Engineer: What surface does this 73-residue minibinder cover on its target, an IraD/Gp25-like domain-containing protein from Fusobacterium?

The target is: MVINSLKAPEVNKLSPFYQLYVLLNTVRGTVPLKRDLGIDARLTDKPITIIENVIQAELQGQIDKYIKGLRLLDVTCTPSDMGLMIECEVELK

The starting binder, our first baseline, is: SHNFSESEMERFSDRAAKILKKDGEFDKAYEEAKENGDDDKIFSLFRDAARKKEGVDLSDDQLVLLLMIYANQ

Analyst: It covers a patch of helices and loops. Binder helix 4 lies across target Tyr18, Gln19, Val22 and Leu23, reaching Lys13 at one end and Tyr66 at the other, while helix 3 covers target Leu14. Every structure and binding verdict here comes from prediction, not measurement.

Engineer: Binder Asp14 has no steady target contact, while Val64 nestles among target Lys13, Tyr18, Gln19 and Val22. Would Asp14Leu/Val64Ile be worth keeping?

Analyst: No, predicted binding declines sharply, and no reliable pose emerges. Isoleucine may overfill the space around position 64, though either mutation could be responsible.

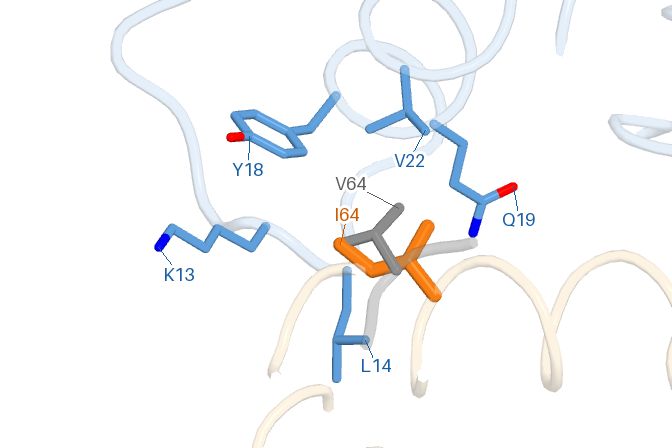
Val64Ile, with the old side chain gray, the new one orange, and target residues including Lys13, Tyr18, Gln19 and Val22 blue. Only one of the repeated predictions is pictured each time, with dashes for its possible hydrogen bonds; the discussion ignores those that don't recur across predictions.

Engineer: Binder Glu10 lacks a steady partner; Asp61 hydrogen-bonds to target Tyr18 and touches Val22. What's the likely effect of Glu10Ser/Asp61Glu?

Analyst: A loss in predicted binding. The placement is uncertain, but glutamate's extra carbon could misalign that hydrogen bond.

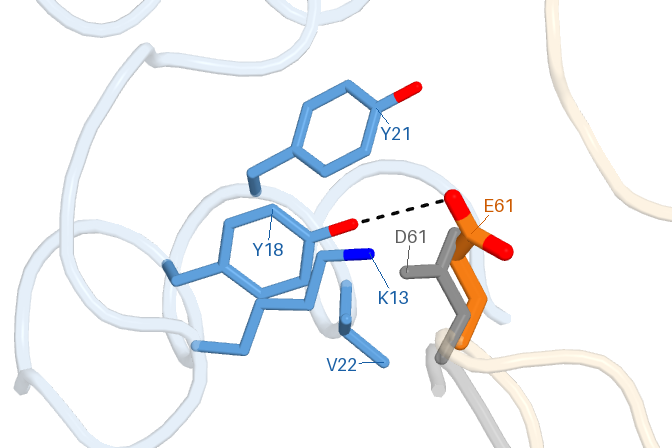
Asp61Glu beside target Tyr18 and Val22.

Engineer: Neither Glu10 nor Lys18, both in binder helix 1, consistently touches the target. Is Glu10Trp/Lys18Ile predicted to bind more weakly than the baseline, or more strongly?

Analyst: More weakly, according to the prediction. There is no dependable pose, and the original contacts don't explain the loss.

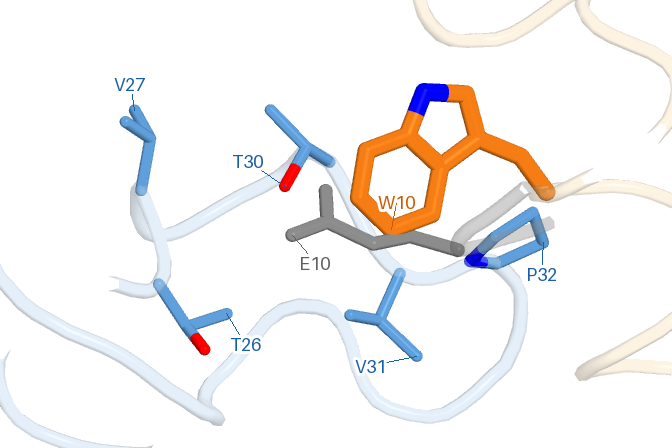
Glu10Trp near target Thr26, Thr30 and Val31.

Engineer: Binder Ser7 has no regular contact, whereas Met68 rests against target Gln19, Leu23 and Ile67. What would you anticipate from Ser7Met/Met68Val?

Analyst: A predicted decline, with the complex unresolved. Short, branched valine probably cannot reach the largely hydrophobic patch that methionine covers.

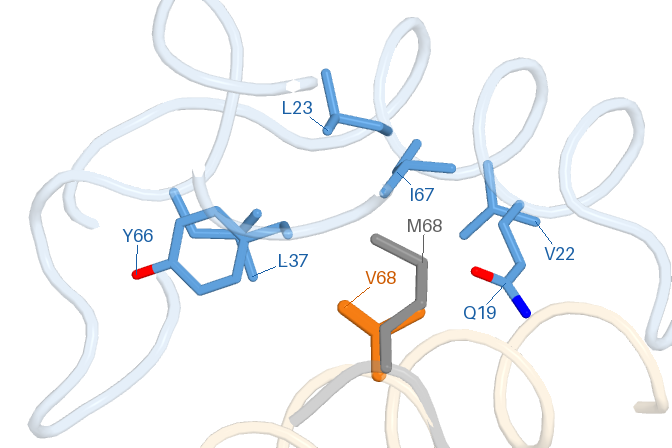
Met68Val facing target Gln19, Leu23 and Ile67.

Engineer: Would Glu10Arg/Asp14Ile, replacing two helix 1 acids without stable target contacts, be worth adopting?

Analyst: No, computed binding falls, and no clear pose explains why. Losing two negative charges and adding a positive one might be unfavorable near target Lys34 and Arg35.

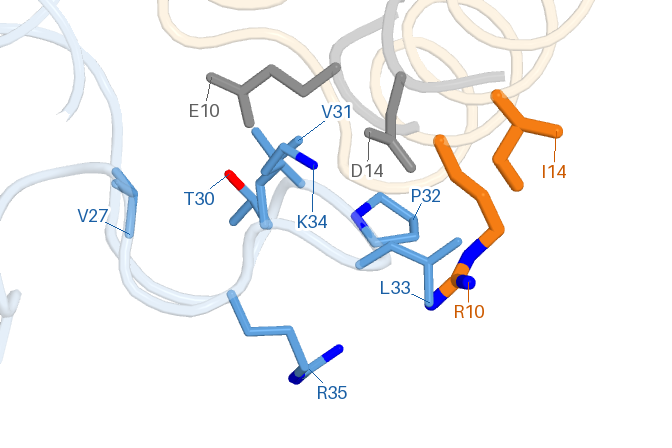
Glu10Arg/Asp14Ile laid onto the baseline pose, near target Thr30, Lys34 and Arg35.

Engineer: Binder Leu65, in helix 4, leans on target Val22. What is Leu65Phe likely to do?

Analyst: A large loss is predicted, attributable to this one mutation. The new contacts are unknown, but a rigid aromatic ring may be too bulky where leucine fits.

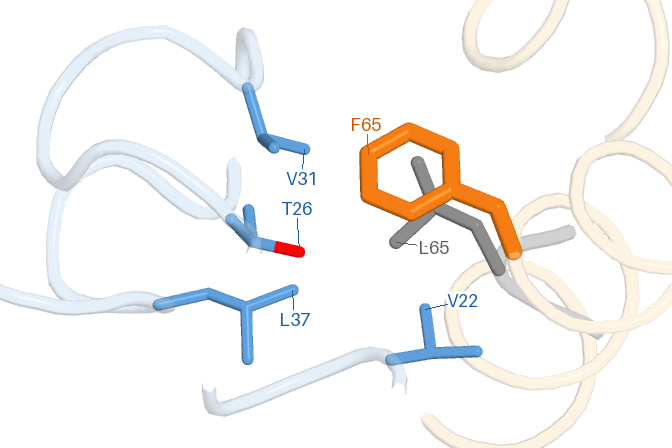
Leu65Phe beside target Val22, Thr26 and Val31.

Engineer: Glu10Gln removes the charge from a side chain with no steady partner. Is its predicted binding weaker or stronger?

Analyst: Probably neither; roughly equal. Glutamine finds no partner either, suggesting this charge alone matters little. The baseline stays.

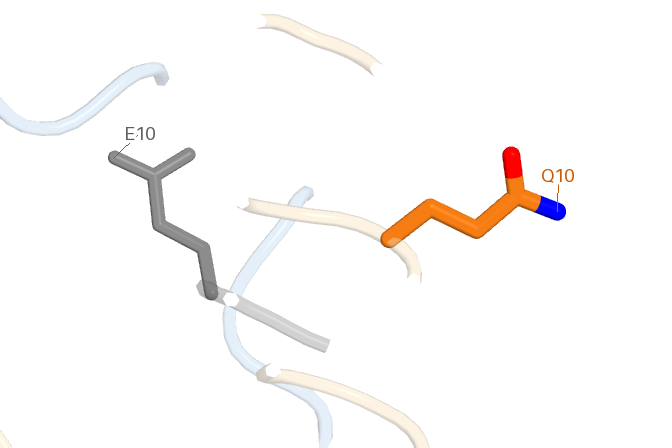
Glu10Gln with the old binder laid onto the new pose and no target residue close enough to draw.

Engineer: Binder Arg11 makes no lasting contact, and Ile69 touches target Val31. What do you expect of Arg11Trp/Ile69Val?

Analyst: Essentially no change in predicted binding. Trp11 stays unengaged, while Val69 meets target Leu33 and Lys34 instead, perhaps an even trade in packing.

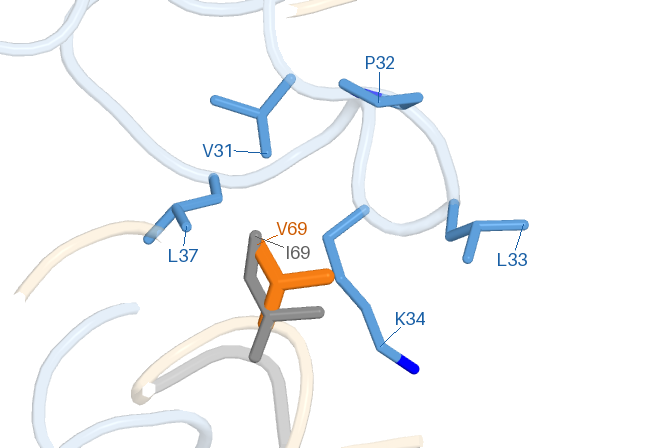
Ile69Val near target Val31, Leu33 and Lys34.

Engineer: Asp14Gly/Asp61Asn changes one unengaged aspartate and the one bonded to target Tyr18. Is it worth keeping?

Analyst: Not especially; modelled binding barely changes. Gly14 grazes target Val31 and Pro32, and Asn61 preserves the hydrogen bond and packing. Considering the earlier glutamate, length may matter more than charge at position 61.

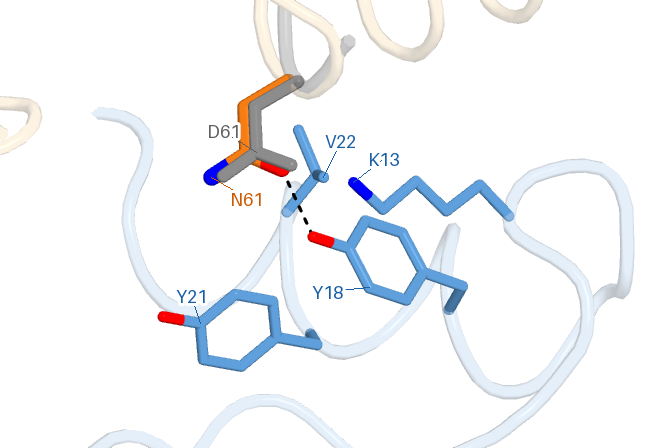
Asp61Asn beside target Tyr18 and Val22.

Engineer: What's the likely effect of Ser7Tyr, at a helix 1 position with no consistent target contact?

Analyst: No real change is expected. The ring finds nothing steady to rest on. Binder Ile69 gains contact with target Lys34, apparently to little benefit.

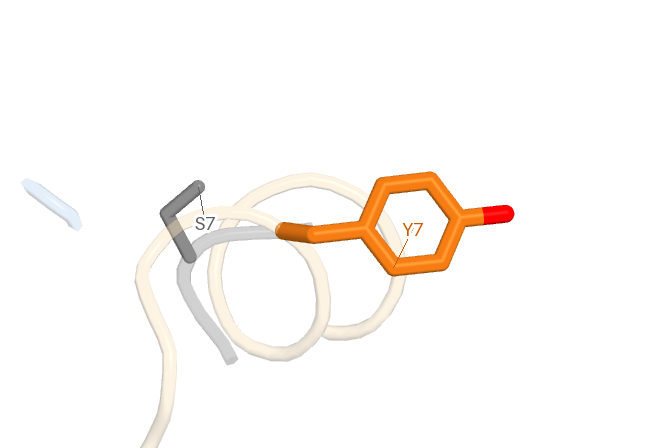
Ser7Tyr with the old binder overlaid on the new pose and no target residue within drawing range.

Engineer: Glu10Asp shortens that unpartnered helix 1 acid. Is this variant expected to bind more weakly or more strongly?

Analyst: The prediction is about equal. Asp10 hydrogen-bonds to target Thr30 and lies against Thr30 and Val31, but the cost of stripping water from its charge may cancel the gain.

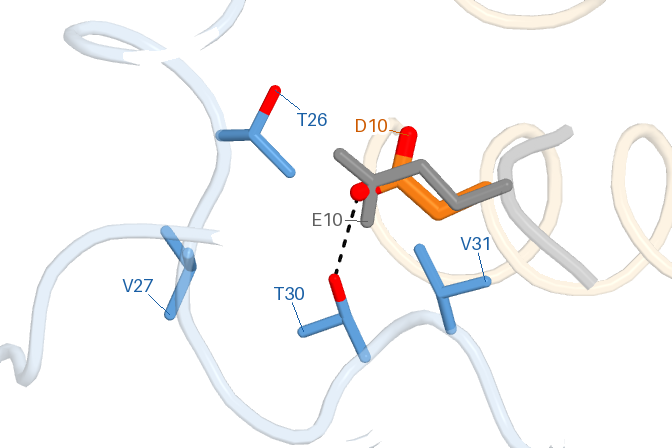
Glu10Asp beside target Thr30 and Val31.

Engineer: What would you anticipate from Ser7Asn/Asp14Tyr, where neither original residue holds on to the target?

Analyst: A decline in computed binding, without a trustworthy pose. Leucine, isoleucine and tyrosine at position 14 all accompany losses, while glycine doesn't. Bulk may be unwelcome there, although each comes with a second mutation.

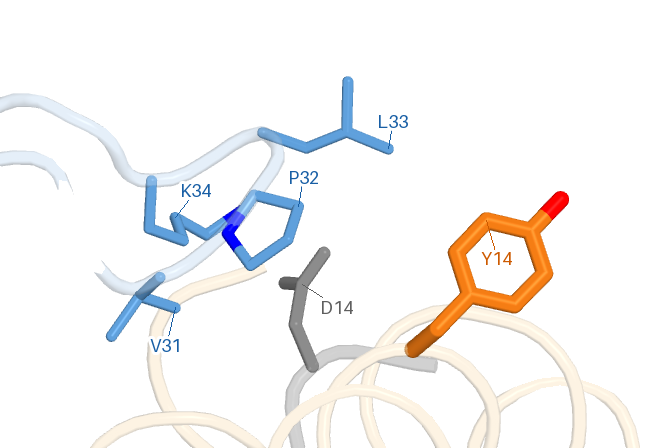
Asp14Tyr laid onto the baseline pose, near target Val31, Pro32 and Lys34.

Engineer: Binder Phe43, in helix 3, covers target Leu14, and Asp60 forms a salt bridge with target Lys13. Would Phe43Ile/Asp60Gln be worth adopting?

Analyst: No, binding is predicted to decline, so the starting design remains the baseline. The geometry is unclear, but neutral glutamine cannot form the bridge, and isoleucine may cover Leu14 less well.

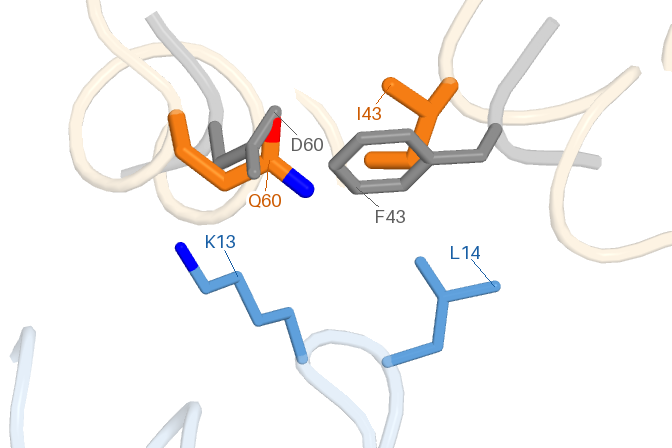
Phe43Ile/Asp60Gln around target Lys13 and Leu14.

Engineer: Binder Glu10 has no steady contact, and Leu67 only brushes target Leu14 and Gln19. What's the likely effect of Glu10Met/Leu67Ile?

Analyst: A gain in predicted binding, and both mutations enter the baseline. Met10 settles against target Thr30 and Tyr66, while binder Ile67 just skims Leu14. Flexible, nonpolar methionine plausibly extends the interface, but the two contributions can't be separated.

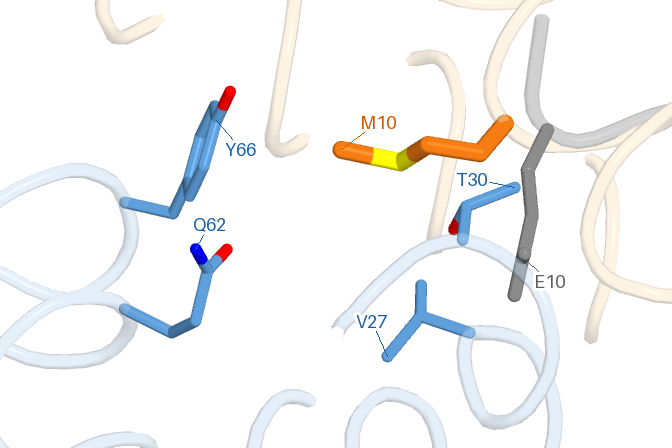
Glu10Met near target Thr30 and Tyr66, with the old binder laid onto the new pose.

Engineer: In this baseline, Glu6 in binder helix 1 lies against target Thr26 and Val27. Would Glu6Ser make the modelled binding weaker or stronger?

Analyst: Much stronger, by the prediction, and this variant becomes the baseline. The pose shifts, with Ser6 meeting target Thr26 and Gly29. A small, uncharged side chain may let the helix sit more snugly without burying an acid.

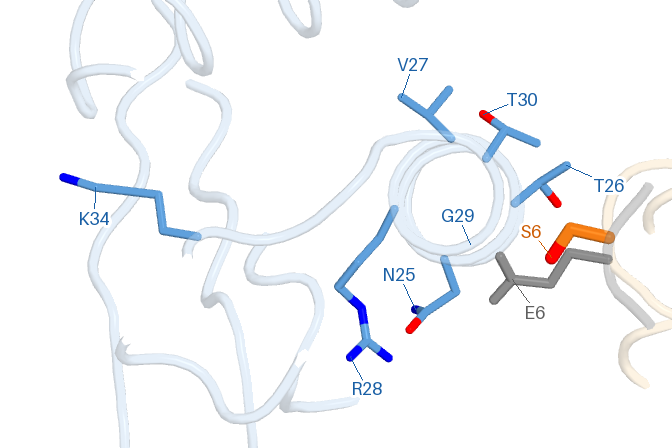
Glu6Ser beside target Thr26, Val27 and Gly29.

Engineer: Binder Asp60 still pairs with target Lys13, and Leu65 with target Val22. What do you expect of Asp60Arg/Leu65Lys?

Analyst: A steep predicted decline, with no convincing placement. Arginine may repel Lys13, and lysine would put a charge against hydrophobic Val22.

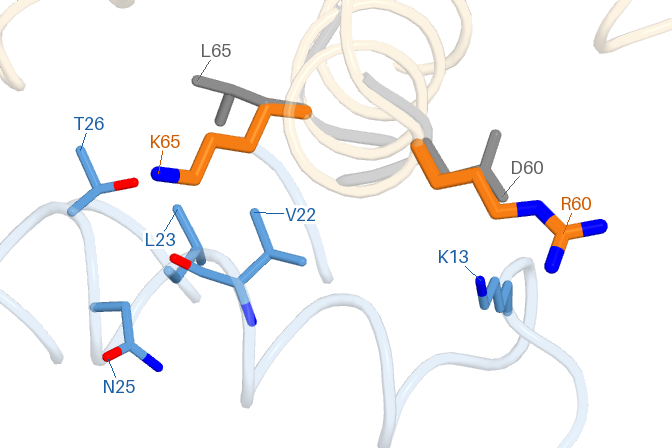
Asp60Arg/Leu65Lys laid onto the baseline pose, near target Lys13 and Val22.

Engineer: Binder Val64 sits among target Lys13, Tyr18, Gln19 and Val22, and Met68 now spans target Gln19, Leu23, Tyr66 and Ile67. Is Val64Ile/Met68Leu worth keeping?

Analyst: No, modelled binding drops heavily, and the pose is uncertain. Both replacements remain hydrophobic, so shape probably matters at one or both sites.

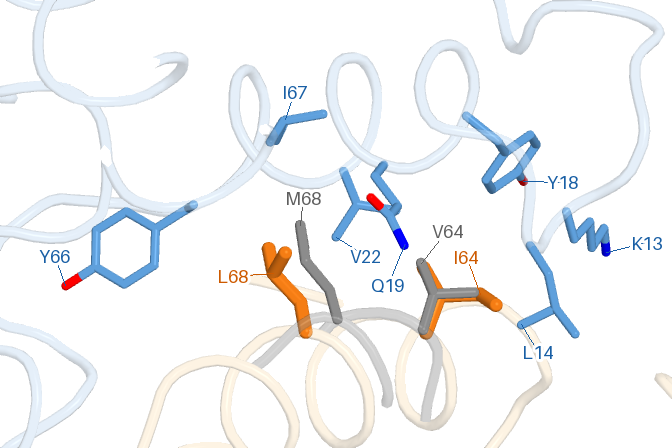
Val64Ile/Met68Leu facing target Tyr18, Gln19, Val22 and Tyr66.

Engineer: Binder Met10 now only grazes target Thr26 and Gln62, while Met68 fills the patch around target Leu23. What's the likely effect of Met10Gln/Met68Val?

Analyst: A large predicted loss, leaving no reliable contacts to inspect. Glutamine at position 10 is tolerated in the starting design, whereas both Val68 variants lose. That points to lost reach at 68, without isolating it.

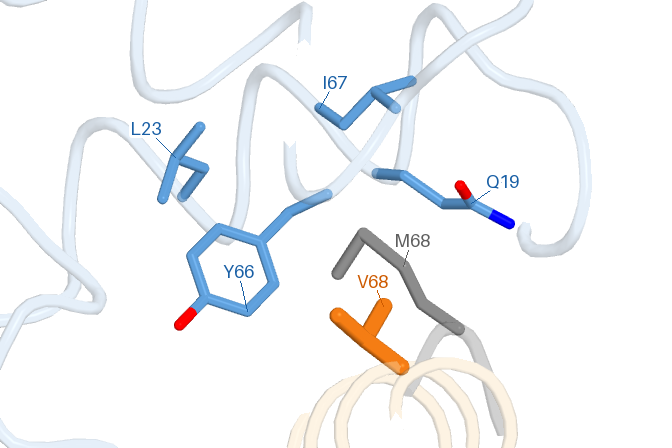
Met68Val near target Gln19, Leu23, Tyr66 and Ile67.

Engineer: Which design comes out best overall?

Analyst: The one carrying Glu6Ser/Glu10Met/Leu67Ile, predicted to bind far better than the start. Its sequence is: SHNFSSSEMMRFSDRAAKILKKDGEFDKAYEEAKENGDDDKIFSLFRDAARKKEGVDLSDDQLVLLIMIYANQ

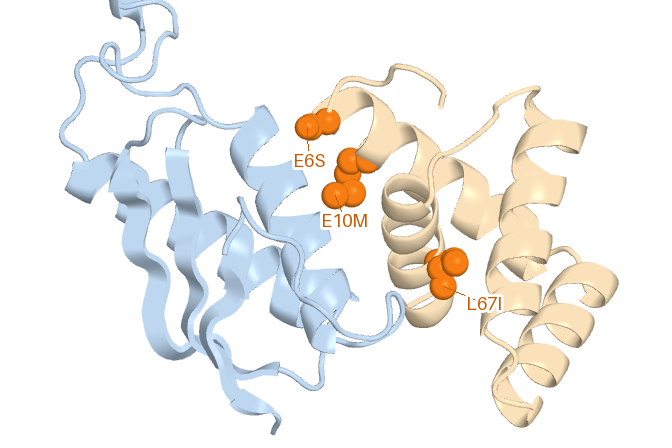
The final complex, with the target pale blue, the binder pale orange and the Glu6Ser/Glu10Met/Leu67Ile side chains as orange spheres.

Engineer: So what does this target want from a binder?

Analyst: The predictions favor a closely fitted hydrophobic face on helix 4: compact valine at 64, leucine at 65 against target Val22, and long, flexible methionine at 68. On helix 3, Ile42 and Phe43 cover target Leu14, joined by binder Ile67 from helix 4.

Polar contacts border that core. Binder Asp39 bonds to target Asn12, binder Asp60 pairs with target Lys13, a short aspartate or asparagine at 61 bonds to target Tyr18, and binder Asn72 bonds to target Lys68 and the Tyr66 backbone. On helix 1, the clearest preference is for small, neutral serine at 6, in a design that already carries Met10 and Ile67.

The predictions argue against phenylalanine at 65. With less certainty, because the mutations come in pairs, they also disfavor enlarging 61 or 64, shortening 68, placing bulky hydrophobic residues at 14, adding positive charge at 60 and 65, and giving up both the ring at 43 and the acid at 60.